Interviewer: The target is an MbcA/ParS/Xre antitoxin family protein from Oceanospirillales.

Target sequence: MTSTNAREVPDEALVLGTAIANLRPLLDLTHAELHKIIGRDRKTIARSGIEPASPSGQLATLLIRVYRSAHVLMGDDNGVIHWLNTRNKAFGRQPKELLFTTQGLVSVVSYLDAHRGKV

Starting nanobody, numbered sequentially: QVQLVESGGGLVQAEGSLRLSCLVSGDTSDAYAMGWYRQAPGKQREFVARILVTGFTSYADSVRGRFTISKDNSKKTLYLQMGSLQPEDTAVYYCRLSSSDEYWGQGTQVTVSS

Structure prediction before any mutation:
């Protein structure tokens, strides 16, 4: 059902919500895992999106940064999923395991950002 | 600091075509969407087309089938191919990048004469 209340929800909130919902399978995340990472459940995202300046919006944009940076380094979506699910010596675990706390998510972003340059 | 620079606007006759470009500079690693909006004199700015970080595209009903959004990551450029142009498409077209912050270009004028 197409919502007639689009004007009541900021355009950017709906855009971010759609982007993160579409990104979920490309990171091999379940709906429950995505909810745990960004703190906003599937139904709320679909109906109200995610305000970019909110805490959930900030977490969502960090997760988008993980995808974009990993895709640059790995070359394709399968490479991103493989990397996330493969034990990484720098972390001592699979990078995906780090996504479920804010500190862990930031650590993954920082790692990827450093490796996109020359570090 | 992200900057967006549009080009490709101009005067074209009805049924004609134009291709708009938007050159992106700066750090866009947290961008989740890019798009085109337009504003005719005295009207509110309206959505035209969007491409998400995943490659998913969407269009306003008024331009579906006539306009195509695309991007070239190697050139850091967003495109809008506009075909079958009508006088109603006359507007200033703006490039937008959606990320942690919102960025807009300065706009490029498209004028479609009958």
């Amino acid at each position: 059902m197409t919502s007639t209340n689009a004007r009541e929800v900021p355009d950017e909130a709906l855009v971010l919500g759609t982007a993160i919902a579409n990104l979920r399978p490309l990171l091999d995340l379940t709906h429950a895992e995505l909810h745990k990472i960004i703190g906003r459940d599937r139904k709320t995202i679909a109906r109200s999106g995610i305000e970019p300046a909110s805490p959930s919006g900030q977490l969502a944009t960090l997760l988008i940064r993980v995808y974009r940076s990993a895709h640059v380094l790995m070359g394709d979506d399968n490479g991103v999923i493989h990397w996330l699910n493969t034990r990484n010596k720098a972390f001592g675990r699979q990078p995906k395991e780090l996504l479920f706390t804010t500190q862990g998510l930031v650590s993954v972003v920082s790692y990827l950002d450093a490796h996109r340059g020359k570090v | 600091q992200v900057q967006l620079v549009e080009s490709g606007g101009g005067l074209v006759q009805a049924e004609g075509s134009l291709r708009l470009s938007c050159l992106v500079s700066g750090d866009t690693s947290d961008a989740y969407a890019m798009g085109w909006y337009r504003q005719a004199p005295g009207k509110q700015r309206e959505f035209v087309a969007r491409i998400l970080v995943t490659g998913f595209t969407s269009y306003a009903d008024s331009v579906r089938g006539r306009f195509t959004i695309s991007k070239d990551n190697s050139k850091k450029t967003l495109y809008l191919q506009m075909g079958s142009l009508q006088p109603e498409d006359t507007a200033v077209y703006y490039c937008r990048l959606s990320s942690s912050d919102e960025y807009w270009g300065q706009g490029t004028q498209v004028t479609v004469s009958s």

Designer: All structures and binding effects here are computed estimates that await experimental confirmation.

Interviewer: Could changing the binder's S to Y at position 29, Y to E at position 32 and F to K at position 56 cost it some grip?

Designer: Yes, the predicted grip loosens greatly, leaving no reliable binding mode. Originally, binder S29 hydrogen-bonds to target R65, and F56 only grazes target N22. Binder Y32 hydrogen-bonds to target E12 and lies against V15, L16, A19, T61 and I64. A negative charge may suit that largely nonpolar patch poorly, but the three effects are inseparable.

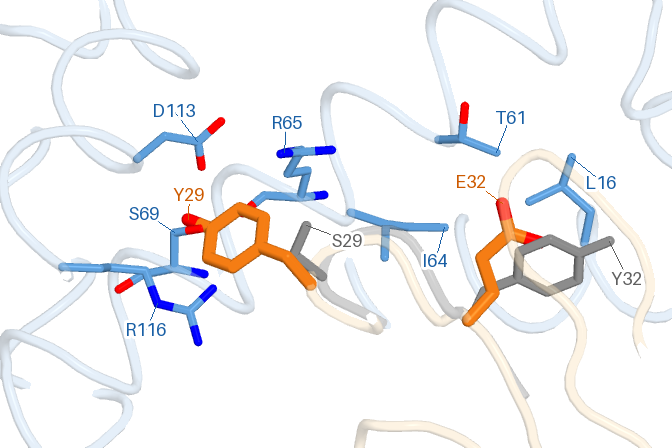
Y to E at position 32 and S to Y at position 29, overlaid on the earlier pose near target L16, T61 and R65, with old side chains gray, new ones orange and target residues blue. These views use one predicted model apiece and draw its polar contacts as dashes; the text counts only contacts that most of the models share.

Interviewer: With Y to H at position 32, F to L at position 56 and E to Q at position 102, does the binder become less sticky?

Designer: Yes, far less sticky in the prediction, with no convincing placement. Removing binder E102's charge near target E12 sounds helpful, but the smaller, polar histidine may cover Y32's patch poorly. No single substitution can be blamed.

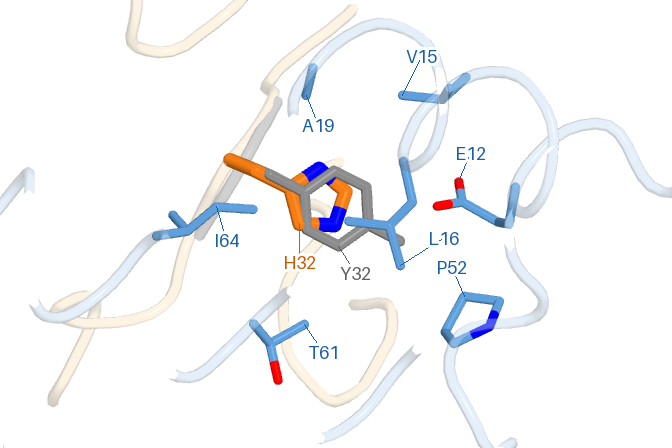
Y to H at position 32, overlaid on the earlier pose near target E12, V15 and L16.

Interviewer: What do A to L at position 33, T to S at position 54 and F to Y at position 56 do to binding?

Designer: They weaken predicted binding sharply, and the placement is again uncertain. Binder A33 and F56 start with only glancing contacts, whereas T54 nestles against target N22, L23 and L26.

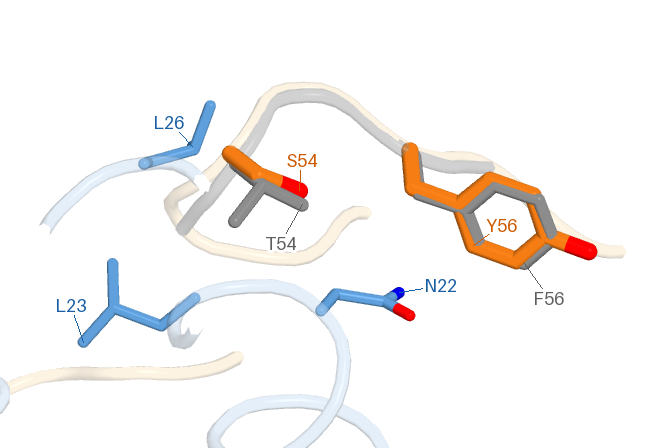
T to S at position 54 and F to Y at position 56, overlaid on the earlier pose near target N22, L23 and L26.

Interviewer: Would T to S at position 54 alone make a stronger or weaker candidate?

Designer: Much weaker, the prediction suggests, with no dependable pose. Serine keeps the hydroxyl but lacks threonine's methyl, which probably fills space beside the target's leucines. This substitution could account for the previous trial by itself.

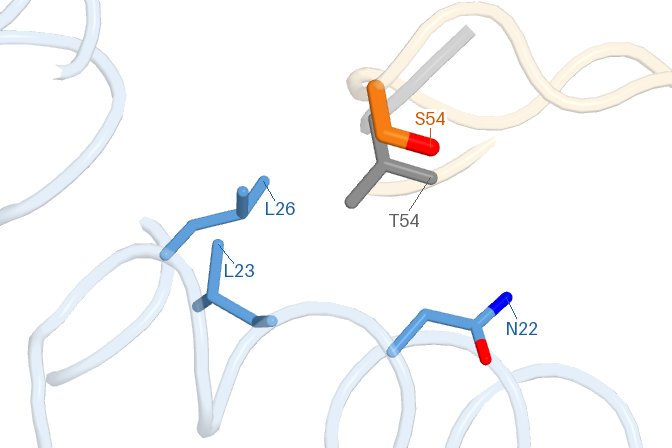
T to S at position 54, overlaid on the earlier pose near target N22, L23 and L26.

Interviewer: Does S to V at position 100 weaken or strengthen the grip?

Designer: It strengthens the predicted grip and becomes the running best. In the binder's CDR3 loop, serine hardly reaches target T61, while valine rests against it, plausibly burying more nonpolar surface. Binder A31 also gains a backbone hydrogen bond to target R68. Binder Y32 trades target A19 for P52, and binder V53 trades target Y67 for I64.

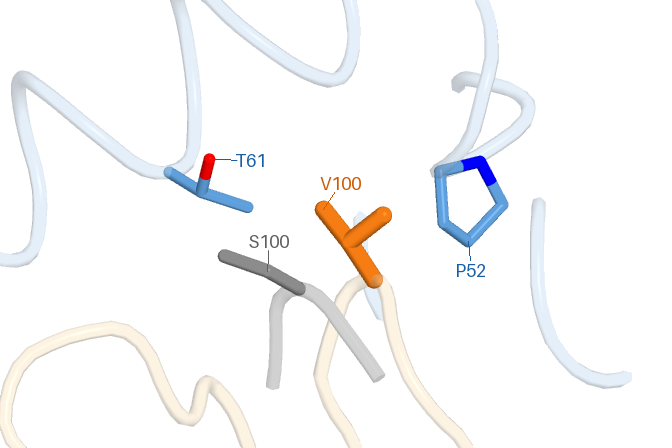
S to V at position 100, with target P52 and T61.

Interviewer: Does S to Q at position 29 impair binding?

Designer: No, it improves predicted binding and joins V100 in the running best. By now, this CDR1 serine touches target R65 and hydrogen-bonds to R116. Glutamine gives up that bond but lies against both arginines, so its longer reach may be worth more.

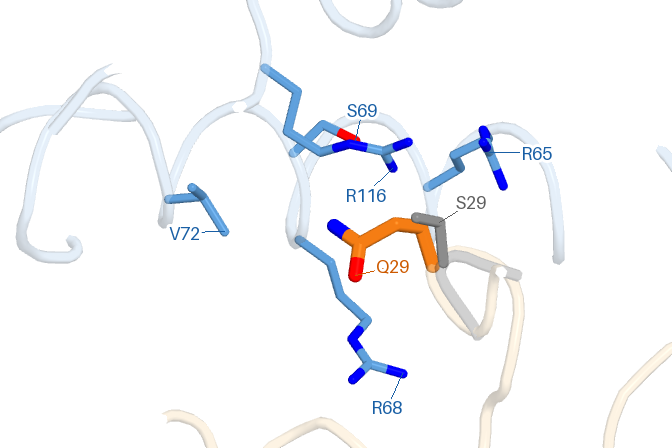
S to Q at position 29, with target R65, R68 and R116.

Interviewer: Could T to Q at position 28, A to Y at position 33 and V to A at position 100 cost some grip?

Designer: Yes, the modelled grip loosens drastically, and no trustworthy pose remains. Beforehand, binder T28 makes a backbone hydrogen bond to target R68. Tyrosine might crowd target V15, and alanine might lose valine's contact with target T61, but neither idea is tested alone.

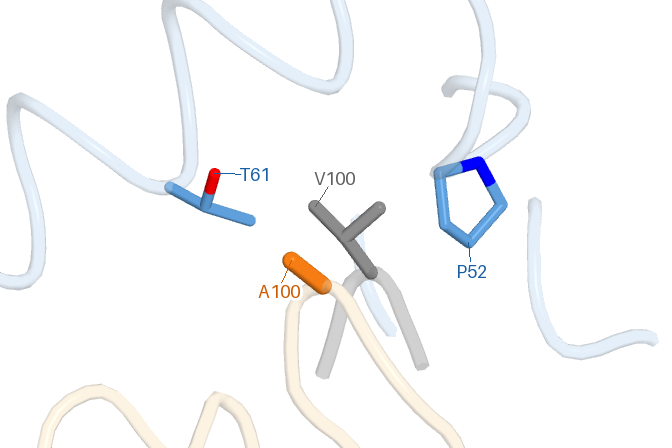
V to A at position 100, overlaid on the earlier pose near target P52 and T61.

Interviewer: With V to I at position 100, is the binder less sticky?

Designer: No, it is predicted to be about equally sticky, so valine stays. Isoleucine reaches target Q58 as well as T61, but binder A31 loses its backbone bond to target R68. The gains and losses may cancel.

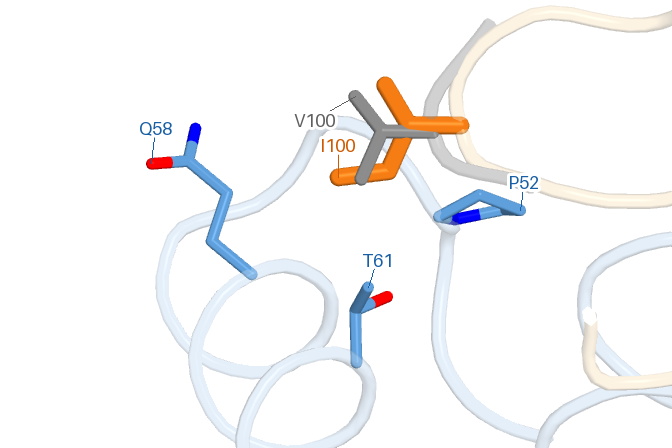
V to I at position 100, with target P52, Q58 and T61.

Interviewer: What does L to D at position 52 do?

Designer: Nothing notable; predicted binding holds steady, and leucine stays. This CDR2 leucine leans on target T18 and A19. Aspartate keeps A19 and hydrogen-bonds to target N22, apparently making up for the lost packing.

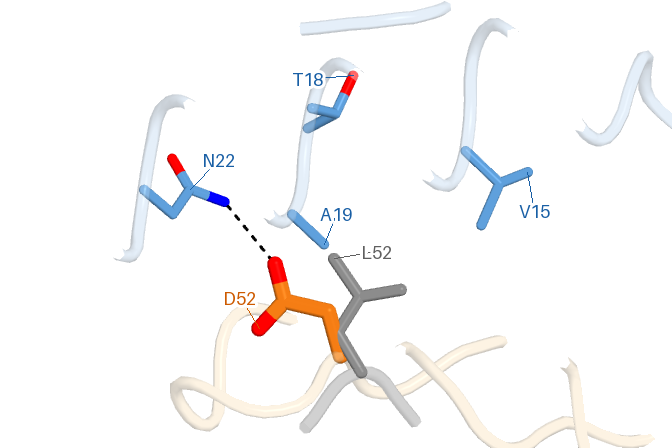
L to D at position 52, with target T18, A19 and N22.

Interviewer: Would D to T at position 27, Y to K at position 32 and V to I at position 53 make a stronger or weaker candidate?

Designer: Far weaker, by prediction. The binder adopts a different pose, where none of the three holds a lasting contact. Gone are binder D27's salt bridge to target R65, Y32's contacts around target V15, and V53's packing against target I64 and R68. Their individual costs are unknown.

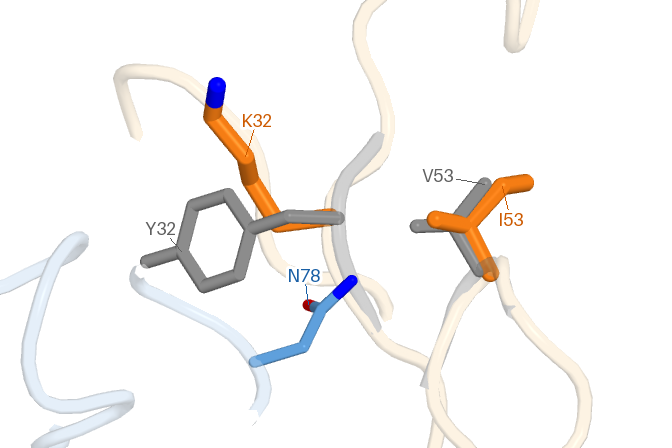
Y to K at position 32 and V to I at position 53, with the old binder overlaid on the new pose near target N78.

Interviewer: Does T to L at position 54 weaken or strengthen the grip?

Designer: It weakens the predicted grip, though less than serine does. Leucine keeps target N22, L23 and L26 and adds Y67, so lost contacts don't explain it. With both smaller and larger side chains faring worse, I infer that threonine's compact, branched shape fits best.

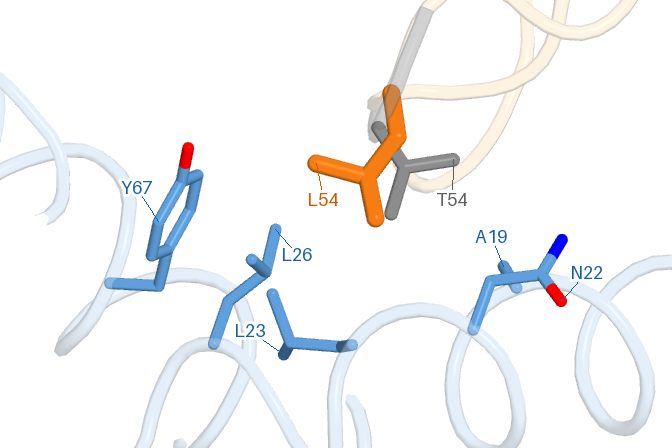
T to L at position 54, with target N22, L23, L26 and Y67.

Interviewer: Does S to T at position 98 impair binding?

Designer: Yes, predicted binding is badly impaired. The CDR3 serine hydrogen-bonds to target E12, which threonine only brushes. Binder Y32 also loses E12, and binder T28 loses its bond to target R68. The added methyl may disturb a tight arrangement around the glutamate.

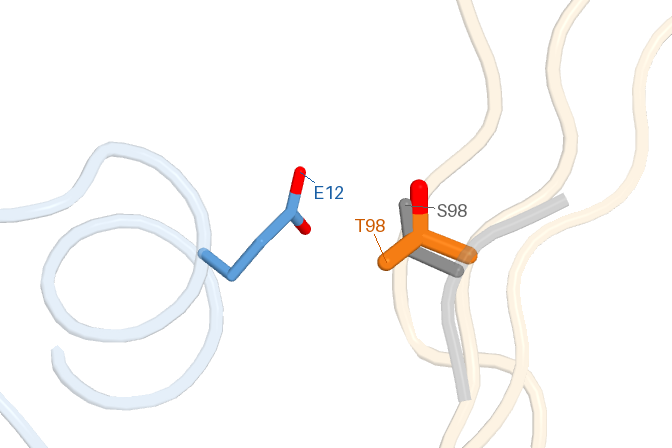
S to T at position 98, with target E12.

Interviewer: Could D to L at position 30 cost some grip?

Designer: Yes, the computed grip loosens greatly. Aspartate only skirts target T61, I64 and R65, whereas leucine presses against T61 and R65, and binder Y32 stops packing against target E12. The contacts leave the size of this drop unexplained. Perhaps negative charge near the arginine helps, or aspartate shapes CDR1.

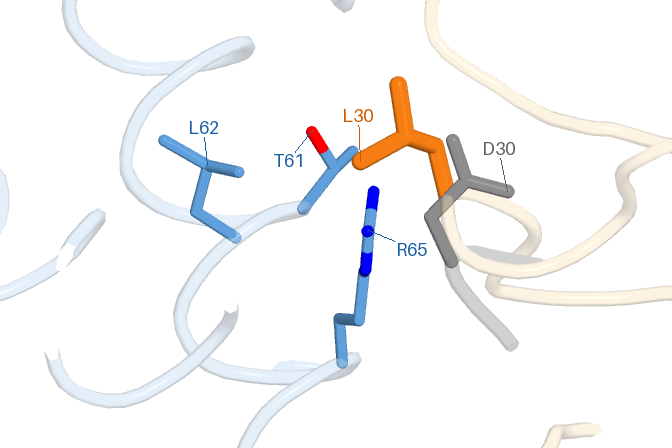
D to L at position 30, with target T61, L62 and R65.

Interviewer: With R to Y at position 50, does the binder become less sticky?

Designer: No, about equally sticky in the model, and arginine stays. Both side chains lie against target P10 and V15, suggesting that the positive charge is dispensable.

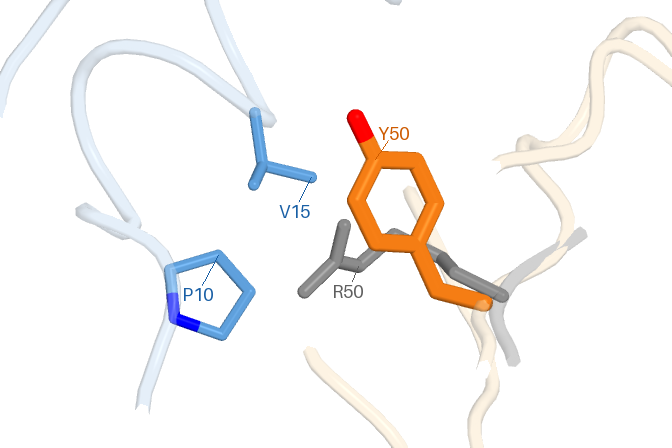
R to Y at position 50, with target P10 and V15.

Interviewer: What does R to F at position 50 do?

Designer: It weakens predicted binding sharply. Phenylalanine keeps target V15 but swaps P10 for T18, and the pose shifts. Binder D30 replaces D27 in the salt bridge to target R65, and binder Y32 loses target E12. Arginine and tyrosine both have polar tips, which may help maintain the original placement.

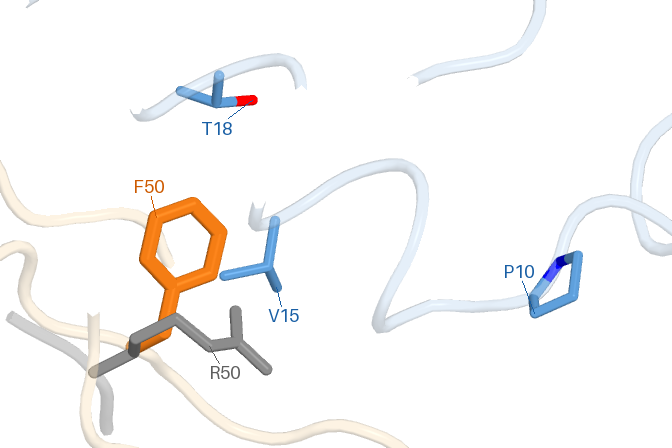
R to F at position 50, with target P10, V15 and T18.

Interviewer: Would D to W at position 27 make a stronger or weaker candidate?

Designer: Much weaker, it seems from the prediction, which finds no credible pose. A bulky, neutral tryptophan cannot keep aspartate's salt bridge to target R65, and that pairing probably anchors CDR1.

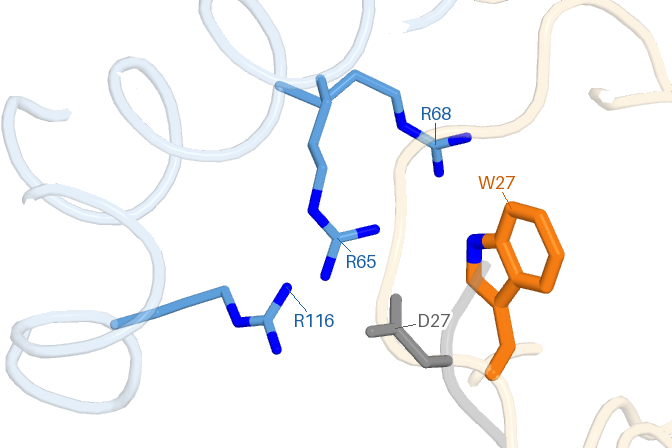
D to W at position 27, overlaid on the earlier pose near target R65, R68 and R116.

Interviewer: Do Y to F at position 32, A to M at position 33 and E to A at position 102 weaken or strengthen the grip?

Designer: They strengthen the predicted grip, and all three enter the running best. Phenylalanine keeps tyrosine's packing against target E12, V15, L16 and P52, without the hydrogen bond. Methionine settles against target V15, which alanine scarcely reaches. Neither residue at binder position 102 makes a stable contact, though removing the charge might ease repulsion from target E12. Binder T28's bond to target R68 is lost, and the credit cannot be divided.

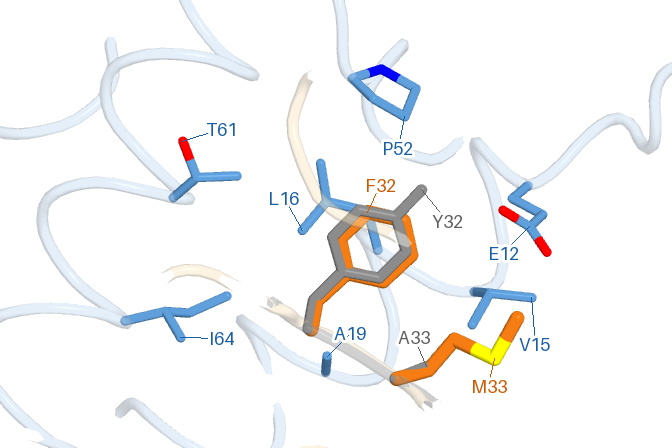
Y to F at position 32 and A to M at position 33, with target E12, V15, L16 and P52.

Interviewer: Which design is best overall?

Designer: That last one, carrying Q29, F32, M33, V100 and A102. It is predicted to bind far better than the start, with a confidently modelled interface.

Final sequence: QVQLVESGGGLVQAEGSLRLSCLVSGDTQDAFMMGWYRQAPGKQREFVARILVTGFTSYADSVRGRFTISKDNSKKTLYLQMGSLQPEDTAVYYCRLSSVDAYWGQGTQVTVSS

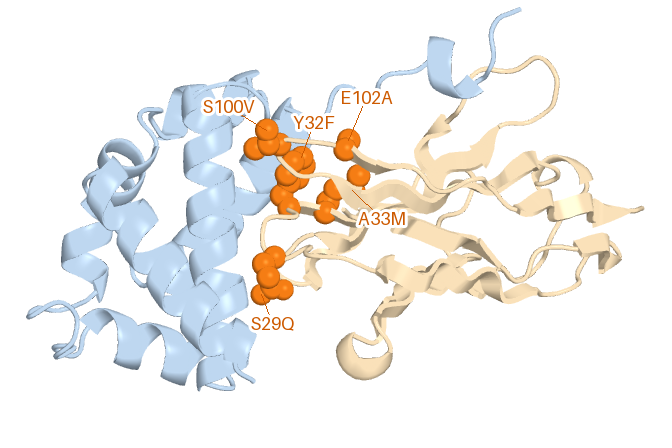
The final complex, with the target pale blue, the binder pale orange and side chains differing from the start as orange spheres.

Interviewer: What does this target want from a binder?

Designer: The predictions favor nonpolar packing on its helices, supported by specific polar contacts. Around target V15 and L16, that means an aromatic ring, F or Y, at binder position 32, with M33 alongside in the best design. Binder T54 suits target N22, L23 and L26, V53 rests against target I64 and R68, and V or I at binder position 100 covers target T61.

On the target's arginine-rich side, they favor binder D27 paired with R65, Q29 against R65 and R116, and D30 nearby. Target E12 is held by binder S98's hydrogen bond and R96's salt bridge, though R96 is never varied. Binder position 50 accepts R or Y, and position 52 accepts L or D.

They disfavor binder W27, L30, F50, T98 and either S54 or L54. Charged or more polar residues at binder position 32 also look risky, although they appear only alongside other substitutions.